# Nanobody swaps against a Pcc1-like subunit

The target is the KEOPS complex Pcc1-like subunit from Candidatus Bathyarchaeota archaeon.

Target sequence: MGNSKMRAHAVVHLDFPSQKQSKIMLKALRPETRTMSARRSRVYIEGRGKTLIIRFEAEDTSALRASINSFLRWVFLTKTVLKSVDKFQFADK

Starting nanobody, numbered sequentially: QVQLVESGGGLVQAGGSLRLSCAASRRLSRSAAVAWFRQAPGKEREFVAKISRVLRETTYGDSVKGRFTISRDNAEYLVYLQMDSLKPEDTAVYYCAAIEYGGWDNDPDEFDYWGQGTQVTVSS

Computed backbone of the complex, before any changes:
Amino acid sequence: MGNSKMRAHAVVHLDFPSQKQSKIMLKALRPETRTMSARRSRVYIEGRGKTLIIRFEAEDTSALRASINSFLRWVFLTKTVLKSVDKFQFADK
Amino acid sequence: QVQLVESGGGLVQAGGSLRLSCAASRRLSRSAAVAWFRQAPGKEREFVAKISRVLRETTYGDSVKGRFTISRDNAEYLVYLQMDSLKPEDTAVYYCAAIEYGGWDNDPDEFDYWGQGTQVTVSS
Repeated sequence: MGNSKMRAHAVVHLDFPSQKQSKIMLKALRPETRTMSARRSRVYIEGRGKTLIIRFEAEDTSALRASINSFLRWVFLTKTVLKSVDKFQFADK
Repeated sequence: QVQLVESGGGLVQAGGSLRLSCAASRRLSRSAAVAWFRQAPGKEREFVAKISRVLRETTYGDSVKGRFTISRDNAEYLVYLQMDSLKPEDTAVYYCAAIEYGGWDNDPDEFDYWGQGTQVTVSS
């Protein structure tokens, strides 16, 4: 009888050109994992090497999809903002 | 706020075993990871073992792999470190630590909550 209402989950891997970029992204995104963790869903993040690994847990597949879409939209916005201030480089080229 | 309390440290002969416990003031299932670190006199804090909710796996430092096992109880208020085949170089203060929503790999600076530590001394 586990009392877990989180019946859907997914793990997403985000690859970056460098460890520096993945660390910068983790620091920018981590506060949003707390904000997006709610009654129907949880979001957790771990950074390793050039990769961010994100675990989504939700009550059902609808909540899971919403959580993933919302968080990935934040990833895109964060990347765009960091690129516009010329201090963040995603590629070595 | 999470409070963590370690117990089970002590003096043990080389080749022996010891089991450390970390008691949490709330369920550890709400944490992205729970880990053990250790610090010997004059050395930096060293990663020992971690249970990661994100990866749903356990990981170990190279110096303890195969000898130490991290686990948790079903209620998730306790995390254990089973230490087998102990060596004098395992002598250190062992700390339990937790991170709530996520952090960078095994970096001790990324962990939010720490216990006070428990001394493990391995004599030859």

Every structure and every effect on binding described here is computed rather than measured.

## CDR3 and the end of CDR2

Is the nanobody with isoleucine in place of Asp105 predicted to be a stronger binder, a weaker binder or unchanged? Unchanged, so the starting sequence remains the working design. This CDR3 swap replaces a negative charge near target Glu46 with packing against that residue, but loses a backbone hydrogen bond to target Gly47. The effects may cancel.

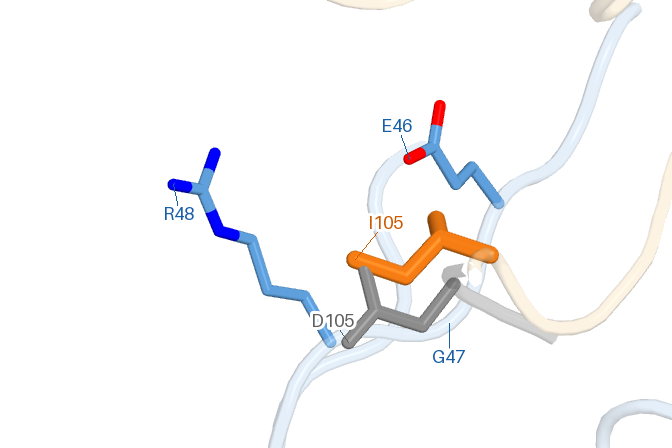
Isoleucine (orange) in place of Asp105 (gray), with target Glu46, Gly47 and Arg48 in blue. Throughout, dashed lines are the polar contacts of just the one model drawn; the description keeps to bonds found in a majority of the models.

In which direction does tyrosine in place of Thr59 shift predicted affinity? Downward, and the swap is dropped. This CDR2 threonine only grazes target Arg48, and the mutant cannot be placed reliably on the target, so the cause is unclear.

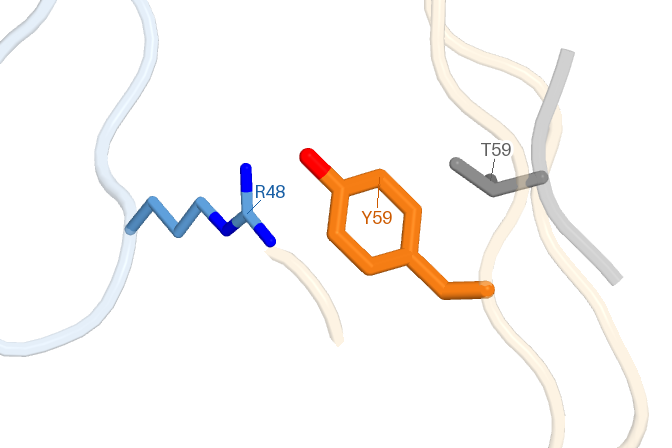
Tyrosine in place of Thr59, with target Arg48.

Do phenylalanine in place of Trp104 and isoleucine in place of Asp105 together reduce predicted binding? No, they increase it, and both enter the working design. The smaller ring keeps target Ser22, Lys23, Leu26, Gly47 and Arg48, leaves Gln19 and Gly49, and reaches Leu52. Binder Ile105 rests against target Glu46, which loses its salt bridge to binder Lys50. Since isoleucine alone changes little, the gain probably reflects the ring's fit between the target's helix and strands.

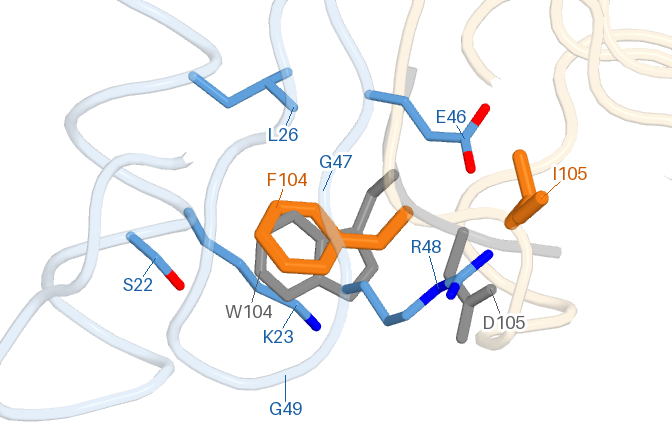
Phenylalanine and isoleucine in place of Trp104 and Asp105, with target Lys23, Leu26, Glu46 and Arg48.

Is the mutant with glutamate in place of Asp109 predicted to improve on the working design? No, it is roughly equal, and aspartate stays. Neither acid makes a lasting contact with the target from this part of CDR3.

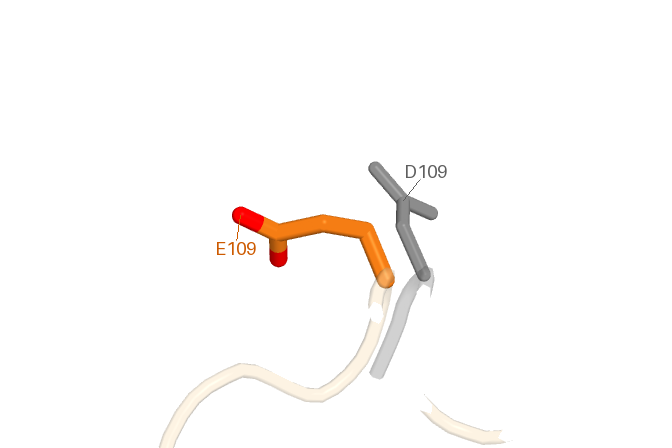
Glutamate in place of Asp109, with no target residue near enough to draw.

Where does methionine in place of Gly103 belong: stronger predicted binding, weaker or no change? Much weaker, so glycine stays. Its backbone hydrogen-bonds to that of target Gly47, whereas the mutant has no dependable pose. So close an approach to a strand may leave no room for a large side chain.

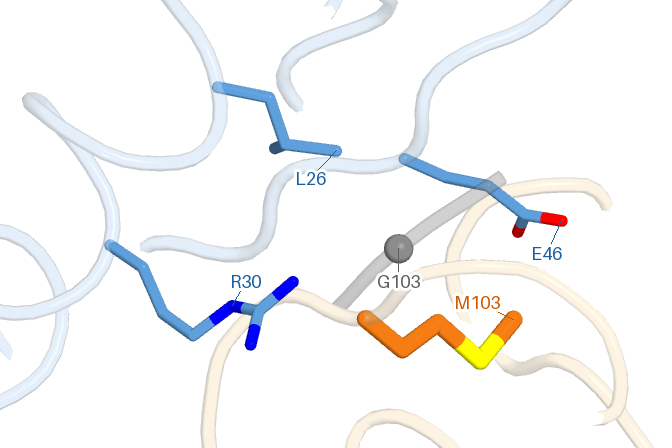
Methionine in place of Gly103, with target Leu26, Arg30 and Glu46.

## Around target Tyr44

Which way is affinity expected to move with valine in place of Ala32? Upward, and valine joins the working design. Alanine at this CDR1 position no longer touches the target consistently, while valine meets target Tyr44, taking over from binder Ser31. Its extra methyl groups plausibly fill a gap beside the ring. Binder Gly103 also regains a backbone hydrogen bond to target Ile45, and binder Val54 trades target Ile45 for Arg55.

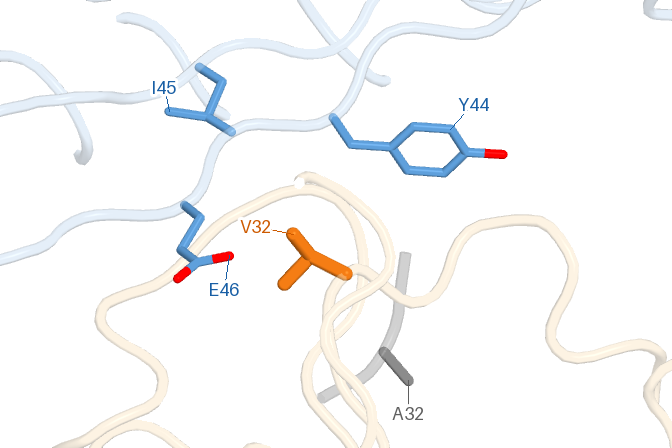
Valine in place of Ala32, with target Tyr44, Ile45 and Glu46.

Does asparagine in place of Val54 reduce predicted binding? Yes, sharply, so valine stays. This CDR2 residue nestles among target Tyr44, Glu46, Ile53 and Arg55. The mutant's placement is uncertain, but a polar amide probably suits that patch poorly, shedding water without finding good hydrogen-bond partners.

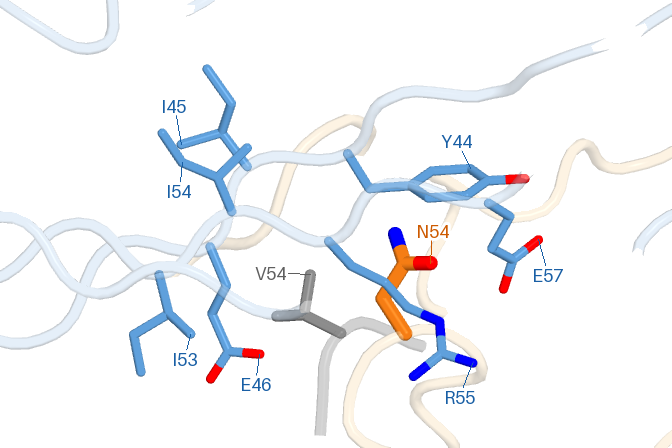
Asparagine in place of Val54, overlaid on the earlier pose, with target Tyr44, Glu46, Ile53 and Arg55.

## CDR3 between helix and strand

Are glycine in place of Glu100 and isoleucine in place of Phe104 together a predicted improvement? No, a large step backward, and neither is kept. Binder Glu100 has a backbone hydrogen bond with target Arg30, and Phe104 fills the pocket by target Leu26 and Leu52. No reliable pose emerges, and either a looser loop or the missing ring could be responsible.

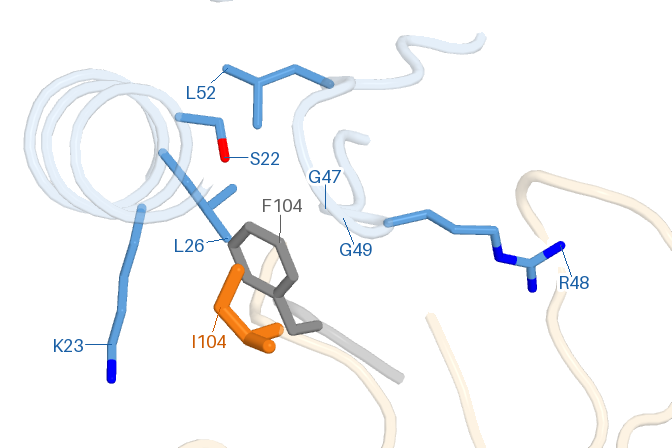
Isoleucine in place of Phe104, with target Ser22, Lys23, Leu26 and Leu52.

With glutamine in place of Glu100 and leucine in place of Gly103, is modelled binding stronger, weaker or unchanged? Far weaker, and both are discarded. The original residues make backbone hydrogen bonds, Glu100 with target Arg30 and Gly103 with target Ile45 and Gly47. The mutant's contacts are uncertain. Crowding at 103 would agree with the methionine result, though glutamine may contribute.

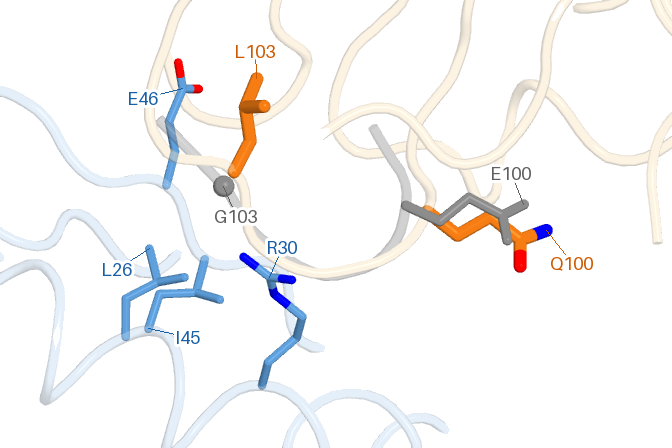
Glutamine and leucine in place of Glu100 and Gly103, with target Leu26, Arg30, Ile45 and Glu46.

In which direction does threonine in place of Phe104 shift predicted affinity? Steeply downward, so phenylalanine stays. The mutant finds no convincing position on the target. Small, polar threonine presumably cannot span the space between target Leu26 and Leu52 as the ring does.

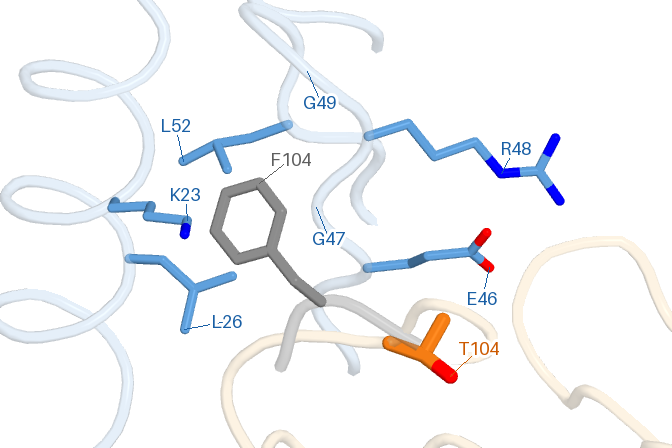
Threonine in place of Phe104, overlaid on the earlier pose, with target Lys23, Leu26 and Leu52.

Does serine in place of Ile105 reduce computed binding? Yes, and isoleucine is retained. Serine hydrogen-bonds to target Glu46, and binder Lys50 recovers its salt bridge to the same residue. These polar contacts seem worth less than isoleucine's packing there, perhaps because water competes for them.

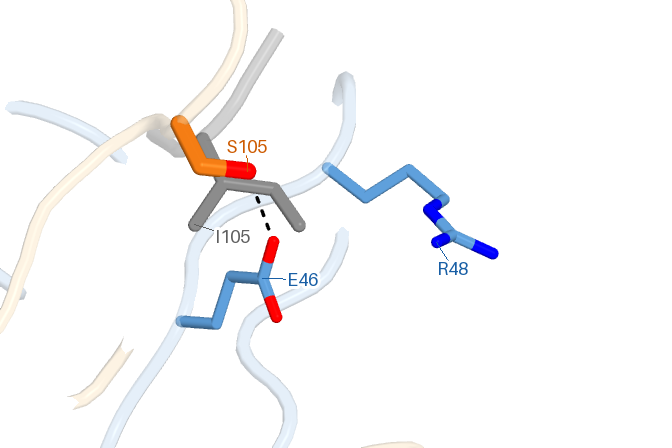
Serine in place of Ile105, with target Glu46 and Arg48.

Is tryptophan in place of Phe104 predicted to improve on the working design? No, it is a major setback, and phenylalanine remains. Tryptophan recovers target Gln19 and Gly49 but loses Leu26 and Leu52. This reversal isolates position 104 and suggests that reaching the nonpolar leucines matters more than having a bigger ring.

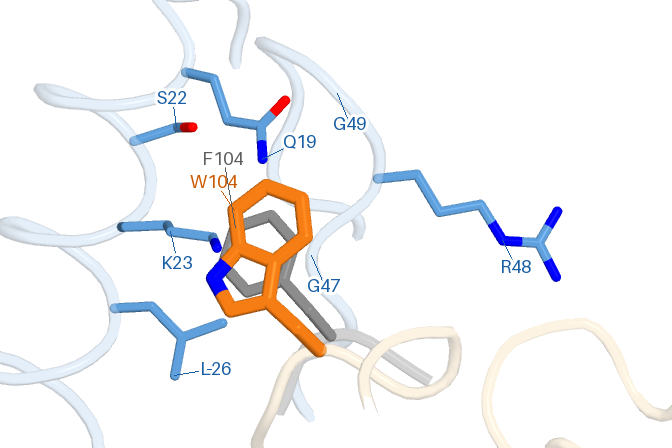
Tryptophan in place of Phe104, with target Gln19, Lys23, Leu26 and Gly49.

## The three loops across the target's sheet and helix

How does methionine in place of Leu55 sort: stronger predicted binder, weaker or no change? No change, and leucine stays in CDR2. Both side chains lie against target Ile53 and, being nonpolar and similar in size, appear to do the same job.

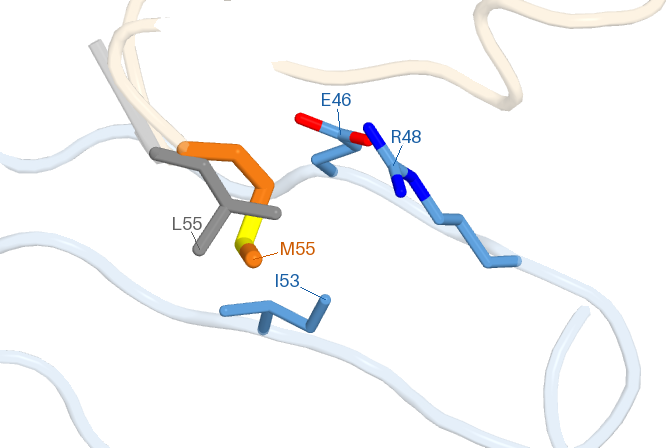
Methionine in place of Leu55, with target Glu46, Arg48 and Ile53.

Which way do tyrosine in place of Arg27 and histidine in place of Gly103 move expected affinity? Far downward, and neither is adopted. Arg27 in CDR1 merely brushes target Gly2, while binder Gly103 pairs with the backbone of target Ile45 and Gly47. Bulk at 103 is again the likelier cause, but the pose is unresolved and the swaps are not tested separately.

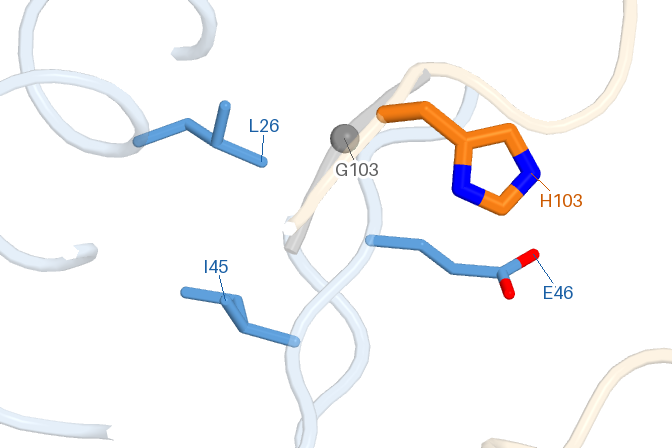
Histidine in place of Gly103, with target Leu26, Ile45 and Glu46.

Do aspartate in place of Tyr101 and methionine in place of Ile105 reduce predicted binding? Yes, greatly, so the pair is dropped. Tyrosine lies against target Arg30 and Arg34, while aspartate keeps the Arg30 contact and forms a salt bridge with Arg34. Binder positions 101 and 103 lose their backbone bonds to target Ile45. Methionine touches target Glu46 as isoleucine does. These contacts do not reveal which swap is costly.

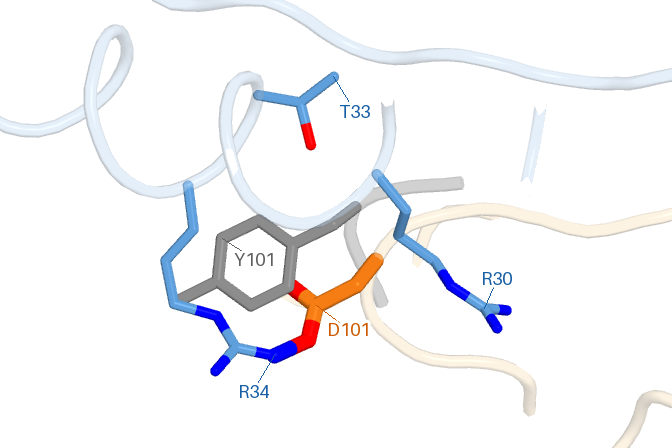
Aspartate in place of Tyr101, with target Arg30, Thr33 and Arg34.

Is the mutant with tryptophan in place of Ser52 and tyrosine in place of Phe104 a predicted improvement? No, it falls far behind and is set aside. Binder Ser52 hydrogen-bonds to target Glu46, and Phe104 reaches target Leu26 and Leu52. Tryptophan may crowd the first site, or tyrosine may bury a hydroxyl in the second. With two swaps and no trustworthy pose, both remain possible.

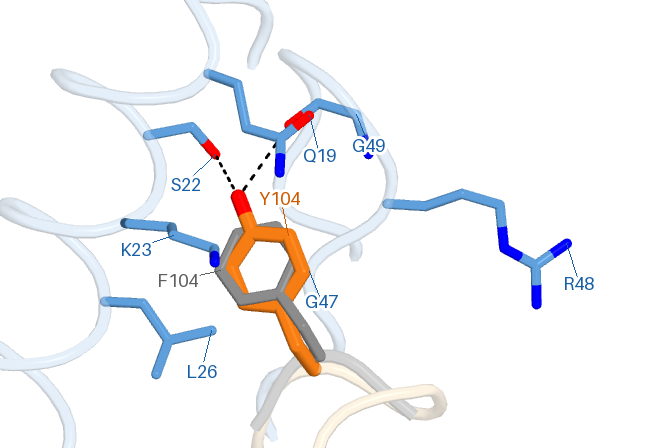
Tyrosine in place of Phe104, with target Gln19, Ser22, Lys23 and Leu26.

Does aspartate in place of Tyr101, on its own, give a stronger, weaker or unchanged predicted binder? A much stronger one, which becomes the working design. Aspartate again touches target Arg30 and bridges to Arg34. The backbone bonds to target Ile45 are again lost, while binder Val54 regains contact with it. A negative charge beside two arginines plausibly outweighs that loss.

This mutant differs from the earlier aspartate-containing pair only at 105, so methionine accounts for that pair's poor showing, for reasons the contacts leave unclear.

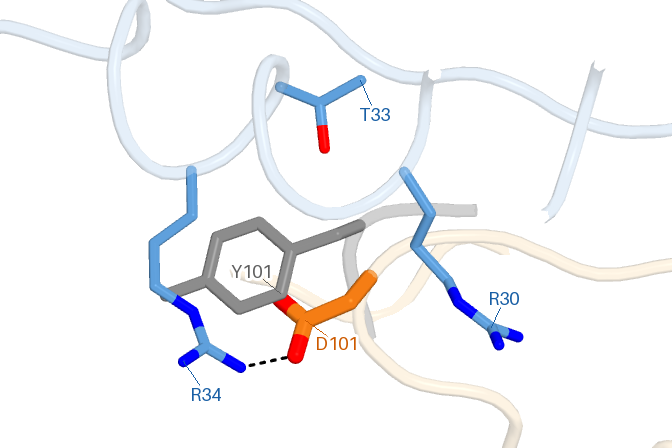
Aspartate in place of Tyr101, with target Arg30, Thr33 and Arg34.

In which direction does asparagine in place of Ser52 shift modelled affinity? Sharply downward, so serine stays. Its hydrogen bond to target Glu46 gives way to an arrangement too uncertain to interpret. Asparagine can also donate hydrogen bonds, which suggests that this CDR2 site needs serine's small size or geometry.

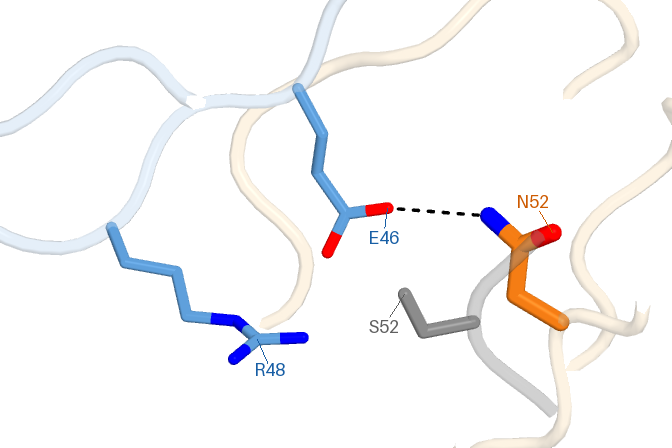
Asparagine in place of Ser52, with target Glu46 and Arg48.

Do leucine in place of Ser31 and phenylalanine in place of Leu55 reduce predicted binding? Yes, severely, and neither is carried forward. Binder Ser31 only skims target Tyr44, and Leu55 leans on target Ile53. Either larger side chain might crowd the sheet, but the mutant has no settled pose and neither swap can be singled out.

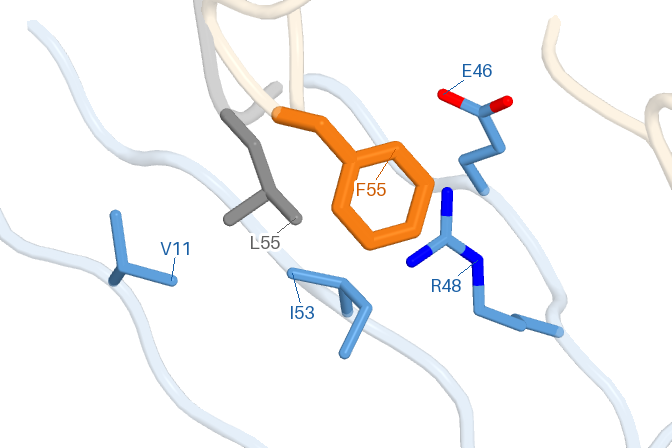
Phenylalanine in place of Leu55, with target Val11, Glu46, Arg48 and Ile53.

## The interface as a whole

The best design carries valine in place of Ala32, aspartate in place of Tyr101, phenylalanine in place of Trp104 and isoleucine in place of Asp105. Its interface is modelled with confidence, and its predicted binding is far better than the starting nanobody's.

Final sequence: QVQLVESGGGLVQAGGSLRLSCAASRRLSRSVAVAWFRQAPGKEREFVAKISRVLRETTYGDSVKGRFTISRDNAEYLVYLQMDSLKPEDTAVYYCAAIEDGGFINDPDEFDYWGQGTQVTVSS

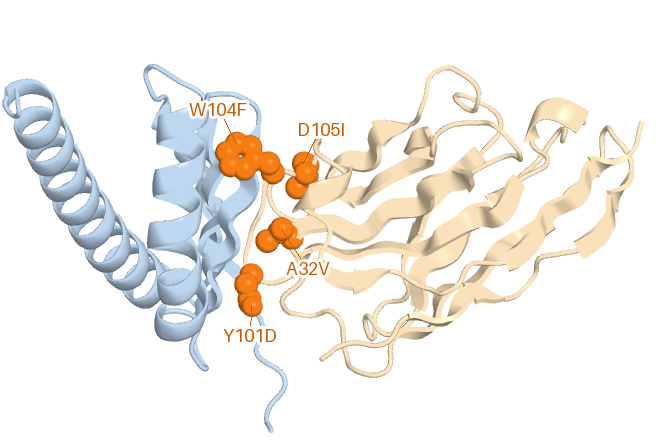
The final complex, with the target pale blue, the binder pale orange and the side chains that differ from the start as orange spheres.

In CDR3, the predictions favor aspartate at 101 beside target Arg30 and Arg34, glycine at 103 against the backbone of target Gly47, and phenylalanine at 104 reaching target Leu26 and Leu52. At 105, facing target Glu46, they prefer isoleucine to serine or methionine, although isoleucine alone is no better than the original aspartate.

Across the target's sheet, they favor compact nonpolar side chains: valine at 32 against target Tyr44, and valine at 54 between target Tyr44 and Ile53. Binder position 55 accepts leucine or methionine, and serine at 52 supplies a small hydrogen-bond partner for target Glu46.

The predictions argue against bulk at binder positions 52 and 103, a polar amide at 54, and either tryptophan or a small polar residue at 104. They reward a close fit to the target's nonpolar patches, together with a negative charge facing the arginines of its helix.